The target is the N-acetyltransferase domain of chloroplastic GCN5-related N-acetyltransferase 2 from Arabidopsis thaliana.

Target sequence: IIFSSGGEIDVYDLQGLCDKVGWPRRPLVKLAAALKNSYMVATLHSVMKSSSDSDSSEGGDGEKQQEKKLIGMARATSDHAFNATIWDVLVDPEYQGQGLGKALVEKLVRALLQRDIGNISLFADSQVVDFYQNLGFEADPEGIKGMFWYPK

Starting nanobody (VHH), numbered sequentially along the chain: QVQLQESGGGLVQPGGSLRLSCAASGRTFGIGAYSWFRQAPGKEREFVAVANVYTGKTFYADSVQGRFTVSRDDAKNTVYLQMNSLKPEDTAVYYCAIRRYSGWAIPGDYWGQGTQVTVSA

None of these binders has been made or assayed, so all structures and outcomes are computed predictions.

## Round 1

V50T+T55N+Y110L is far inferior by the score to the starting design, which is the first reference. In CDR2, V50 grazes target K20 and T55 rests against target R25. In CDR3, Y110 lies against target D125 and Q127 and hydrogen-bonds to D125, a bond that a leucine side chain cannot make. The variant has no reliable modelled pose, and no single substitution can be blamed.

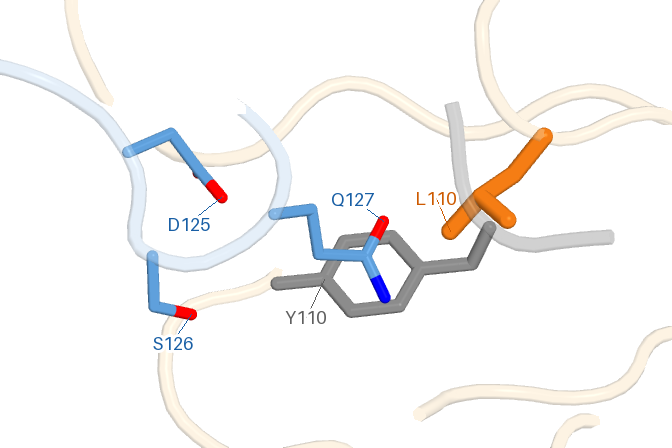
Y110L near target D125, S126 and Q127, with the old side chain in gray, the new one in orange and target residues in blue. Throughout, dashed lines are the polar contacts of just the one model drawn; only those that persist from model to model count as bonds in the text.

## Round 2

The CDR3 pair I106S+P107V also scores as far inferior. Binder I106 sits among target V89, L122 and Y132 while its backbone hydrogen-bonds to those of F123 and D125, and binder P107 touches target W23. A small polar serine would plausibly leave that hydrophobic pocket underfilled, but the variant cannot be placed with confidence and the two effects are not separated.

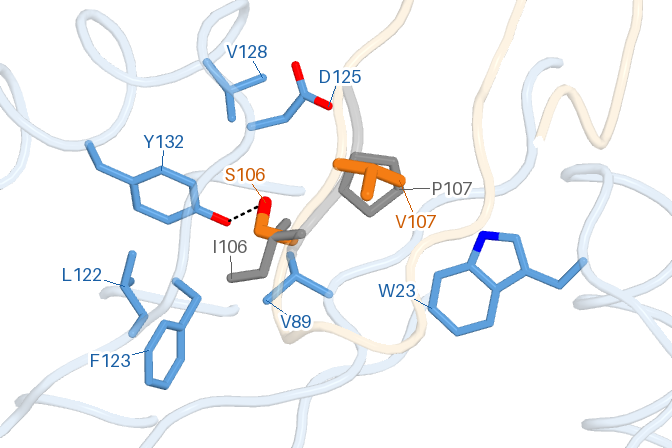
I106S+P107V with target W23, V89, L122, F123, D125 and Y132.

## Round 3

Y101H, in CDR3, is far inferior to the reference by the score. The tyrosine lies against target W23 and P24. Histidine is smaller and more polar and may cover these nonpolar rings poorly, although there is no dependable pose to confirm it.

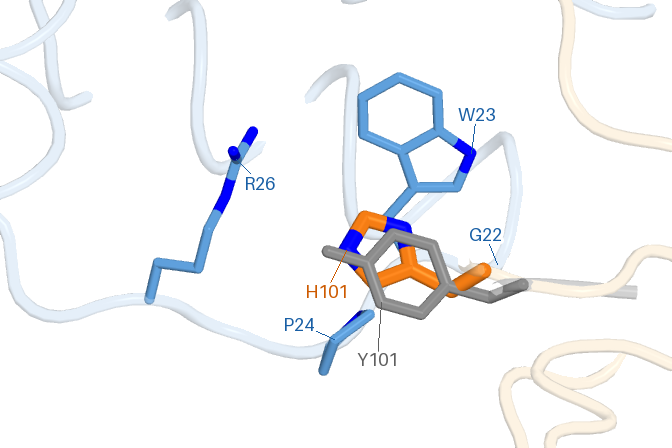
Y101H beside target G22, W23, P24 and R26.

## Round 4

With N52T+Y101M+I106P, the score is again far inferior. In the reference, CDR2 residue N52 hydrogen-bonds to the backbone of target D19 and W23, which threonine may be too short to reach. Methionine removes the aromatic ring at binder position 101, and proline removes the backbone NH at 106, where the loop pairs with the target backbone. Any of these could contribute, and the variant's placement is uncertain.

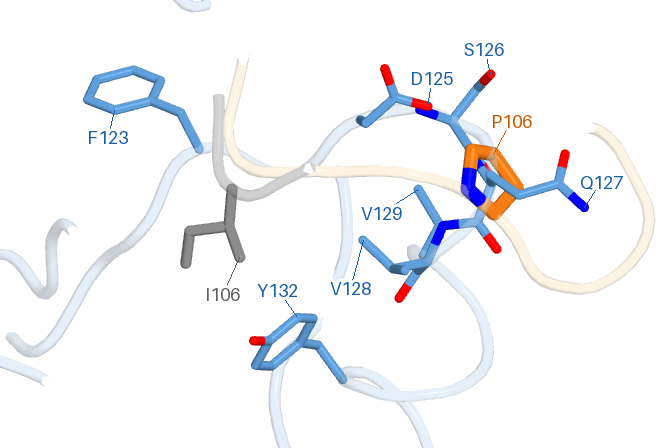
I106P, with the variant laid onto the earlier design's pose, near target F123, D125 and Y132.

## Round 5

P107T is far superior by the score and becomes the reference. This CDR3 residue trades its contact with target W23 for one with target D125. Elsewhere, binder K57 loses its salt bridge to target D19, and binder R99 and Y110 lose hydrogen bonds to the target's V21 backbone and D125, respectively. These contacts do not explain the gain. Removing proline's rigid ring may let the loop settle more comfortably.

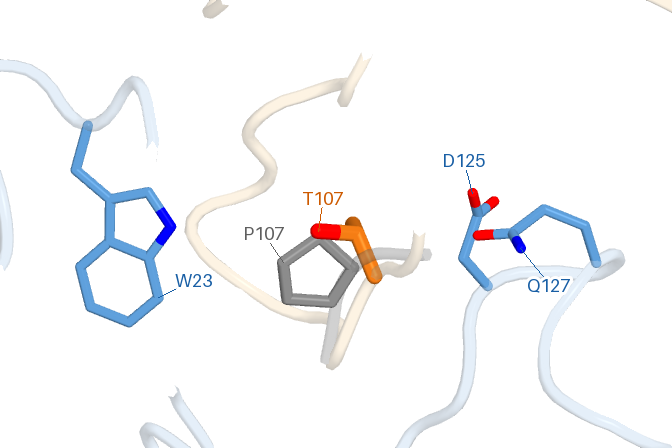
P107T with target W23, D125 and Q127.

## Round 6

By the score, G108L in CDR3 is inferior to the new reference. The glycine's backbone hydrogen bond to target Q127 survives, and leucine adds contacts with target V128 and F131. The extra packing does not pay, perhaps because the loop benefits from glycine's flexibility.

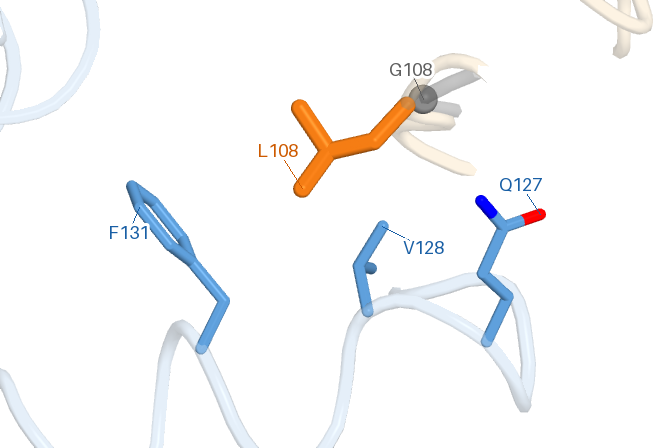
G108L with target Q127, V128 and F131.

## Round 7

F59R, in CDR2, gives a far inferior score. The phenylalanine rests on target D19 and K20, whereas the arginine variant finds no trustworthy pose. Arginine could in principle pair with D19, but it gives up the aromatic surface and would bring positive charge close to K20.

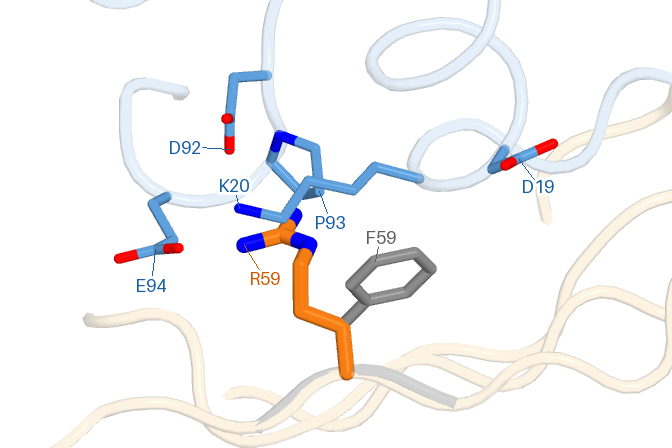
F59R, with the variant laid onto the earlier design's pose, near target D19, K20, P93 and E94.

## Round 8

Y101E is far inferior by the score. Like the tyrosine, the glutamate touches target W23 and P24, and it adds a salt bridge to target R26, while binder A105 loses contact with target A124. Together with Y101H, this suggests that a broad, largely nonpolar ring is worth more here than a charge pair.

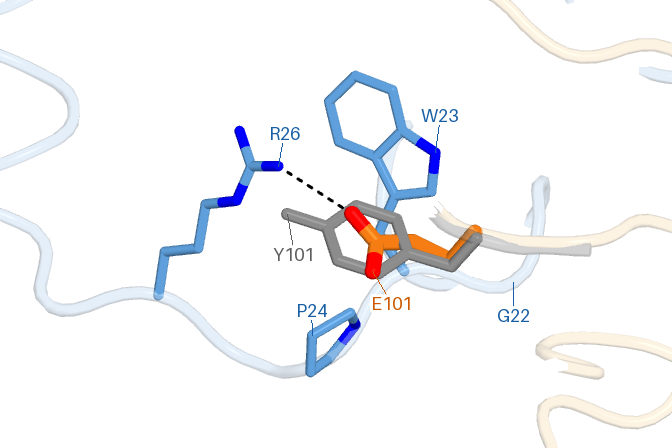
Y101E beside target G22, W23, P24 and R26.

## Round 9

W104R+I106L, both in CDR3, scores as superior and is carried forward alongside P107T. Binder R104 keeps the tryptophan's contact with target F148 and also reaches Y150. Binder L106 retains the backbone pairing and the contacts with target V89, L122 and Y132, and adds W87. Binder A105 no longer touches target D125. Arginine can lie along aromatic rings and leucine may fit the pocket better, but this round alone cannot apportion the gain.

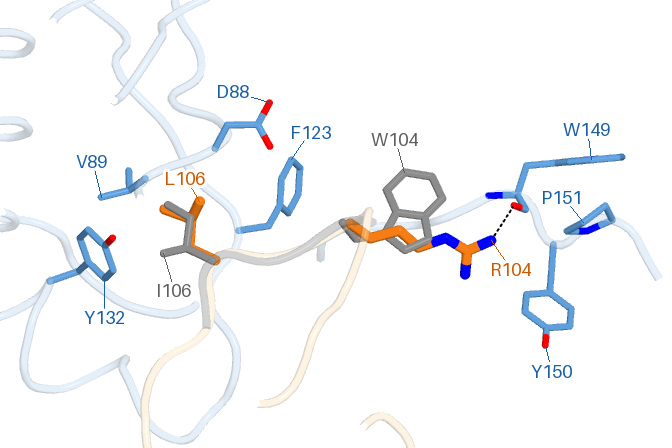
W104R+I106L with target V89, F123, Y132, W149 and Y150.

## Round 10

The reversal L106I, with R104 retained, is far inferior by the score. The backbone pairing holds, but the side chain touches target I86 in place of W87. A restored salt bridge from binder K57 to target D19 and a contact from binder R99 to target V21 do not compensate. This isolates leucine as important in the current reference, probably for its shape, since the two side chains are equal in size and differ in where they branch.

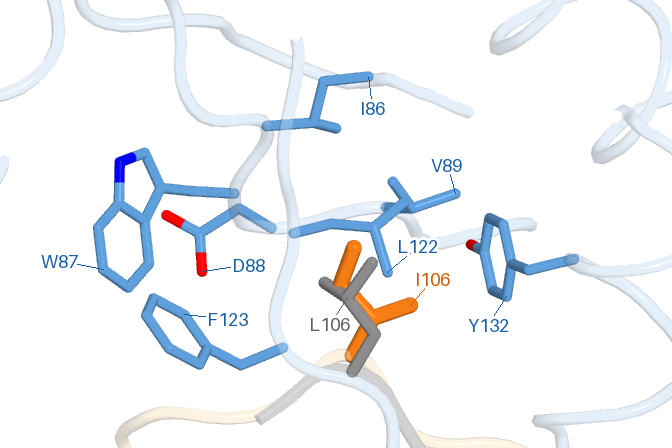
L106I among target I86, W87, V89, L122 and Y132.

## Round 11

Tried on the round 9 reference, G108L is once more inferior by the score. Glycine only brushes target V128, while leucine presses against V128 and F131, and binder R100 gains a hydrogen bond to target Q127. Added contacts have now failed to help in two backgrounds, consistent with a conformational role for glycine.

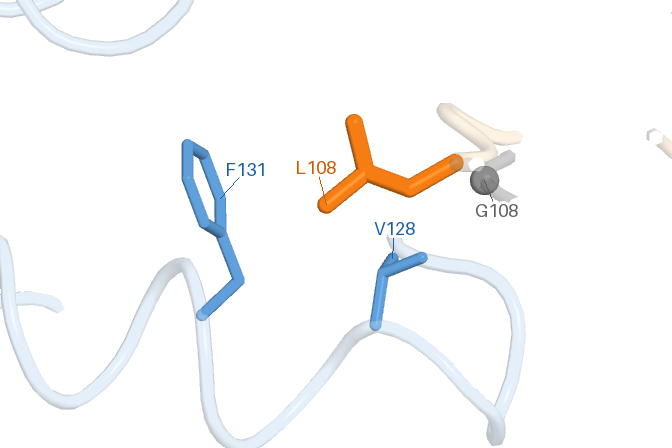
G108L next to target V128 and F131.

## Round 12

K57S, in CDR2, scores about level with the reference and is not kept. The lysine touches target D19 but lies near the like charge of target R25. Serine removes that charge and hydrogen-bonds to D19, and binder N52 and T55 gain hydrogen bonds to the same aspartate. These gains may simply offset the loss of lysine's packing and attraction to D19.

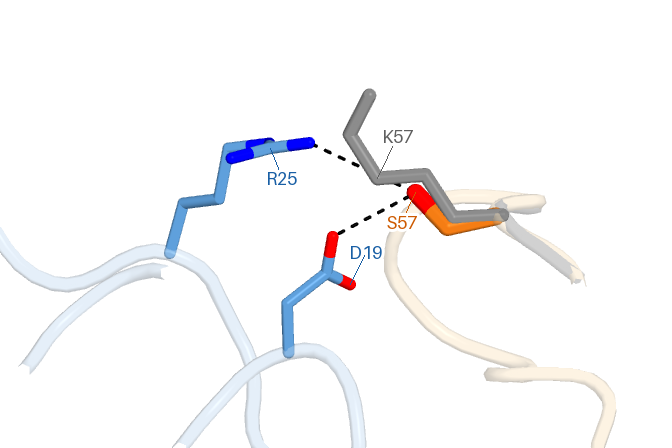
K57S with target D19 and R25.

## Round 13

Y101W+L106F yields an inferior score. Binder W101 covers target W23 and P24 as the tyrosine does, and binder F106 keeps all of leucine's contacts while adding target I86. No lost contact accounts for the result. One or both larger side chains may crowd a site that is already well filled.

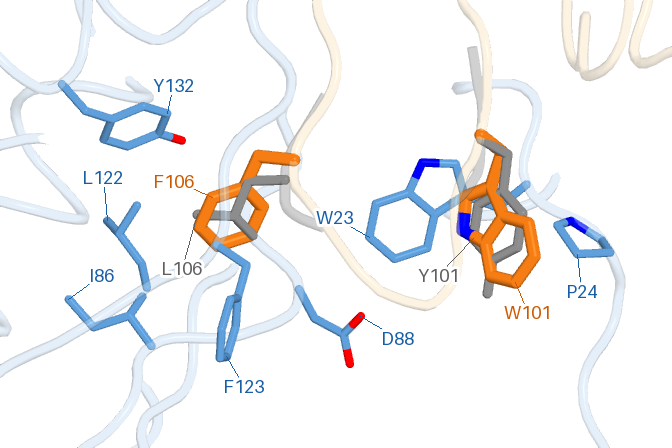
Y101W+L106F with target W23, P24, I86, L122 and Y132.

## Round 14

Y54W+T107R+Y110R is far inferior by the score. In CDR2, W54 meets target W23 and P24 just as Y54 does. In CDR3, R107 only skims target D125 and V128, where threonine sits against D125, and R110 gives up the tyrosine's contact with target Q127 without finding a steady replacement. Binder R100 also loses its salt bridge to target D125, and binder A105 comes away from target F123 and A124. The losses cluster in CDR3, which points to the arginines without proving them responsible.

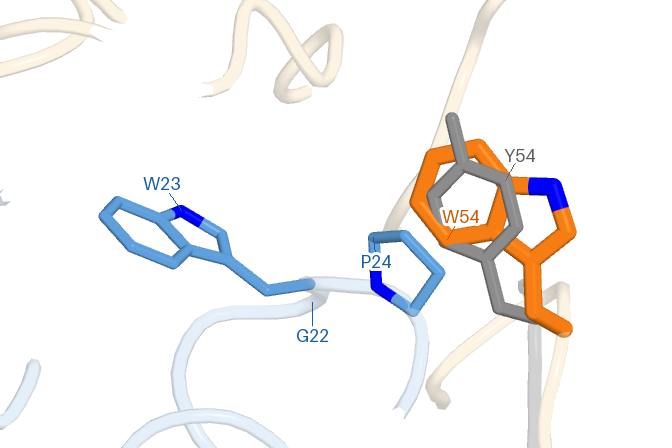
Y54W beside target G22, W23 and P24.

## Round 15

K57S+A105Y+D109Y is superior by the score and becomes the reference. As in round 12, binder S57, N52 and T55 hydrogen-bond to target D19. In CDR3, Y105 extends alanine's contacts with target F123 and A124 to D125, and Y109 keeps the backbone hydrogen bond to target Q127 while reaching target Q96. Framework residue F37 also meets Q96, and binder T107 loses its contact with target D125. Since K57S alone is neutral, the gain probably involves the broader surface of one or both tyrosines.

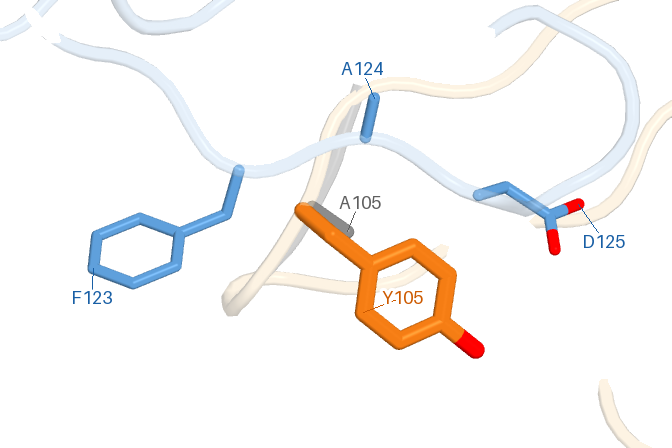
A105Y with target F123, A124 and D125.

## The resulting design

The best design overall is that of round 15, K57S+W104R+A105Y+I106L+P107T+D109Y. It is far superior to the start by the score, and its interface is predicted with confidence.

Final sequence: QVQLQESGGGLVQPGGSLRLSCAASGRTFGIGAYSWFRQAPGKEREFVAVANVYTGSTFYADSVQGRFTVSRDDAKNTVYLQMNSLKPEDTAVYYCAIRRYSGRYLTGYYWGQGTQVTVSA

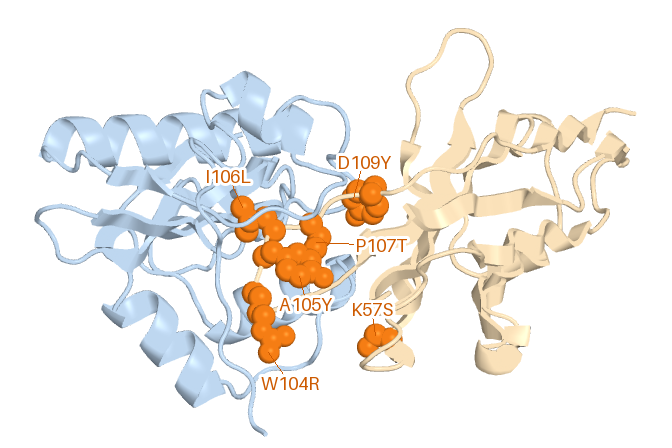
The whole final complex, with the target in pale blue, the binder in pale orange and the side chains that differ from the start as orange spheres.

## What this target wants from a binder

The predictions favor a CDR3 that pairs its backbone with target F123 and D125 and places leucine at binder position 106 among target W87, V89, L122 and Y132. They prefer threonine to proline at binder position 107, and glycine to leucine at 108. Two aromatic contacts also appear to carry the interface: binder Y101 on target W23 and P24, and binder F59 on target D19 and K20.

The best model surrounds target D19 with the small polar binder residues N52, T55 and S57, pairs binder R100 with target D125, and rests binder Y110 on target Q127. Binder R104, Y105 and Y109 broaden the contact surface, although none is shown to help alone.

The predictions argue against histidine or glutamate at binder position 101, arginine at 59 and isoleucine at 106. With less certainty, because these occur only in combinations, they also disfavor serine, proline or phenylalanine at 106, methionine or tryptophan at 101, arginine at 107 and replacing Y110. An added contact or salt bridge is a poor guide to predicted binding here, where side-chain shape and loop conformation seem to matter more.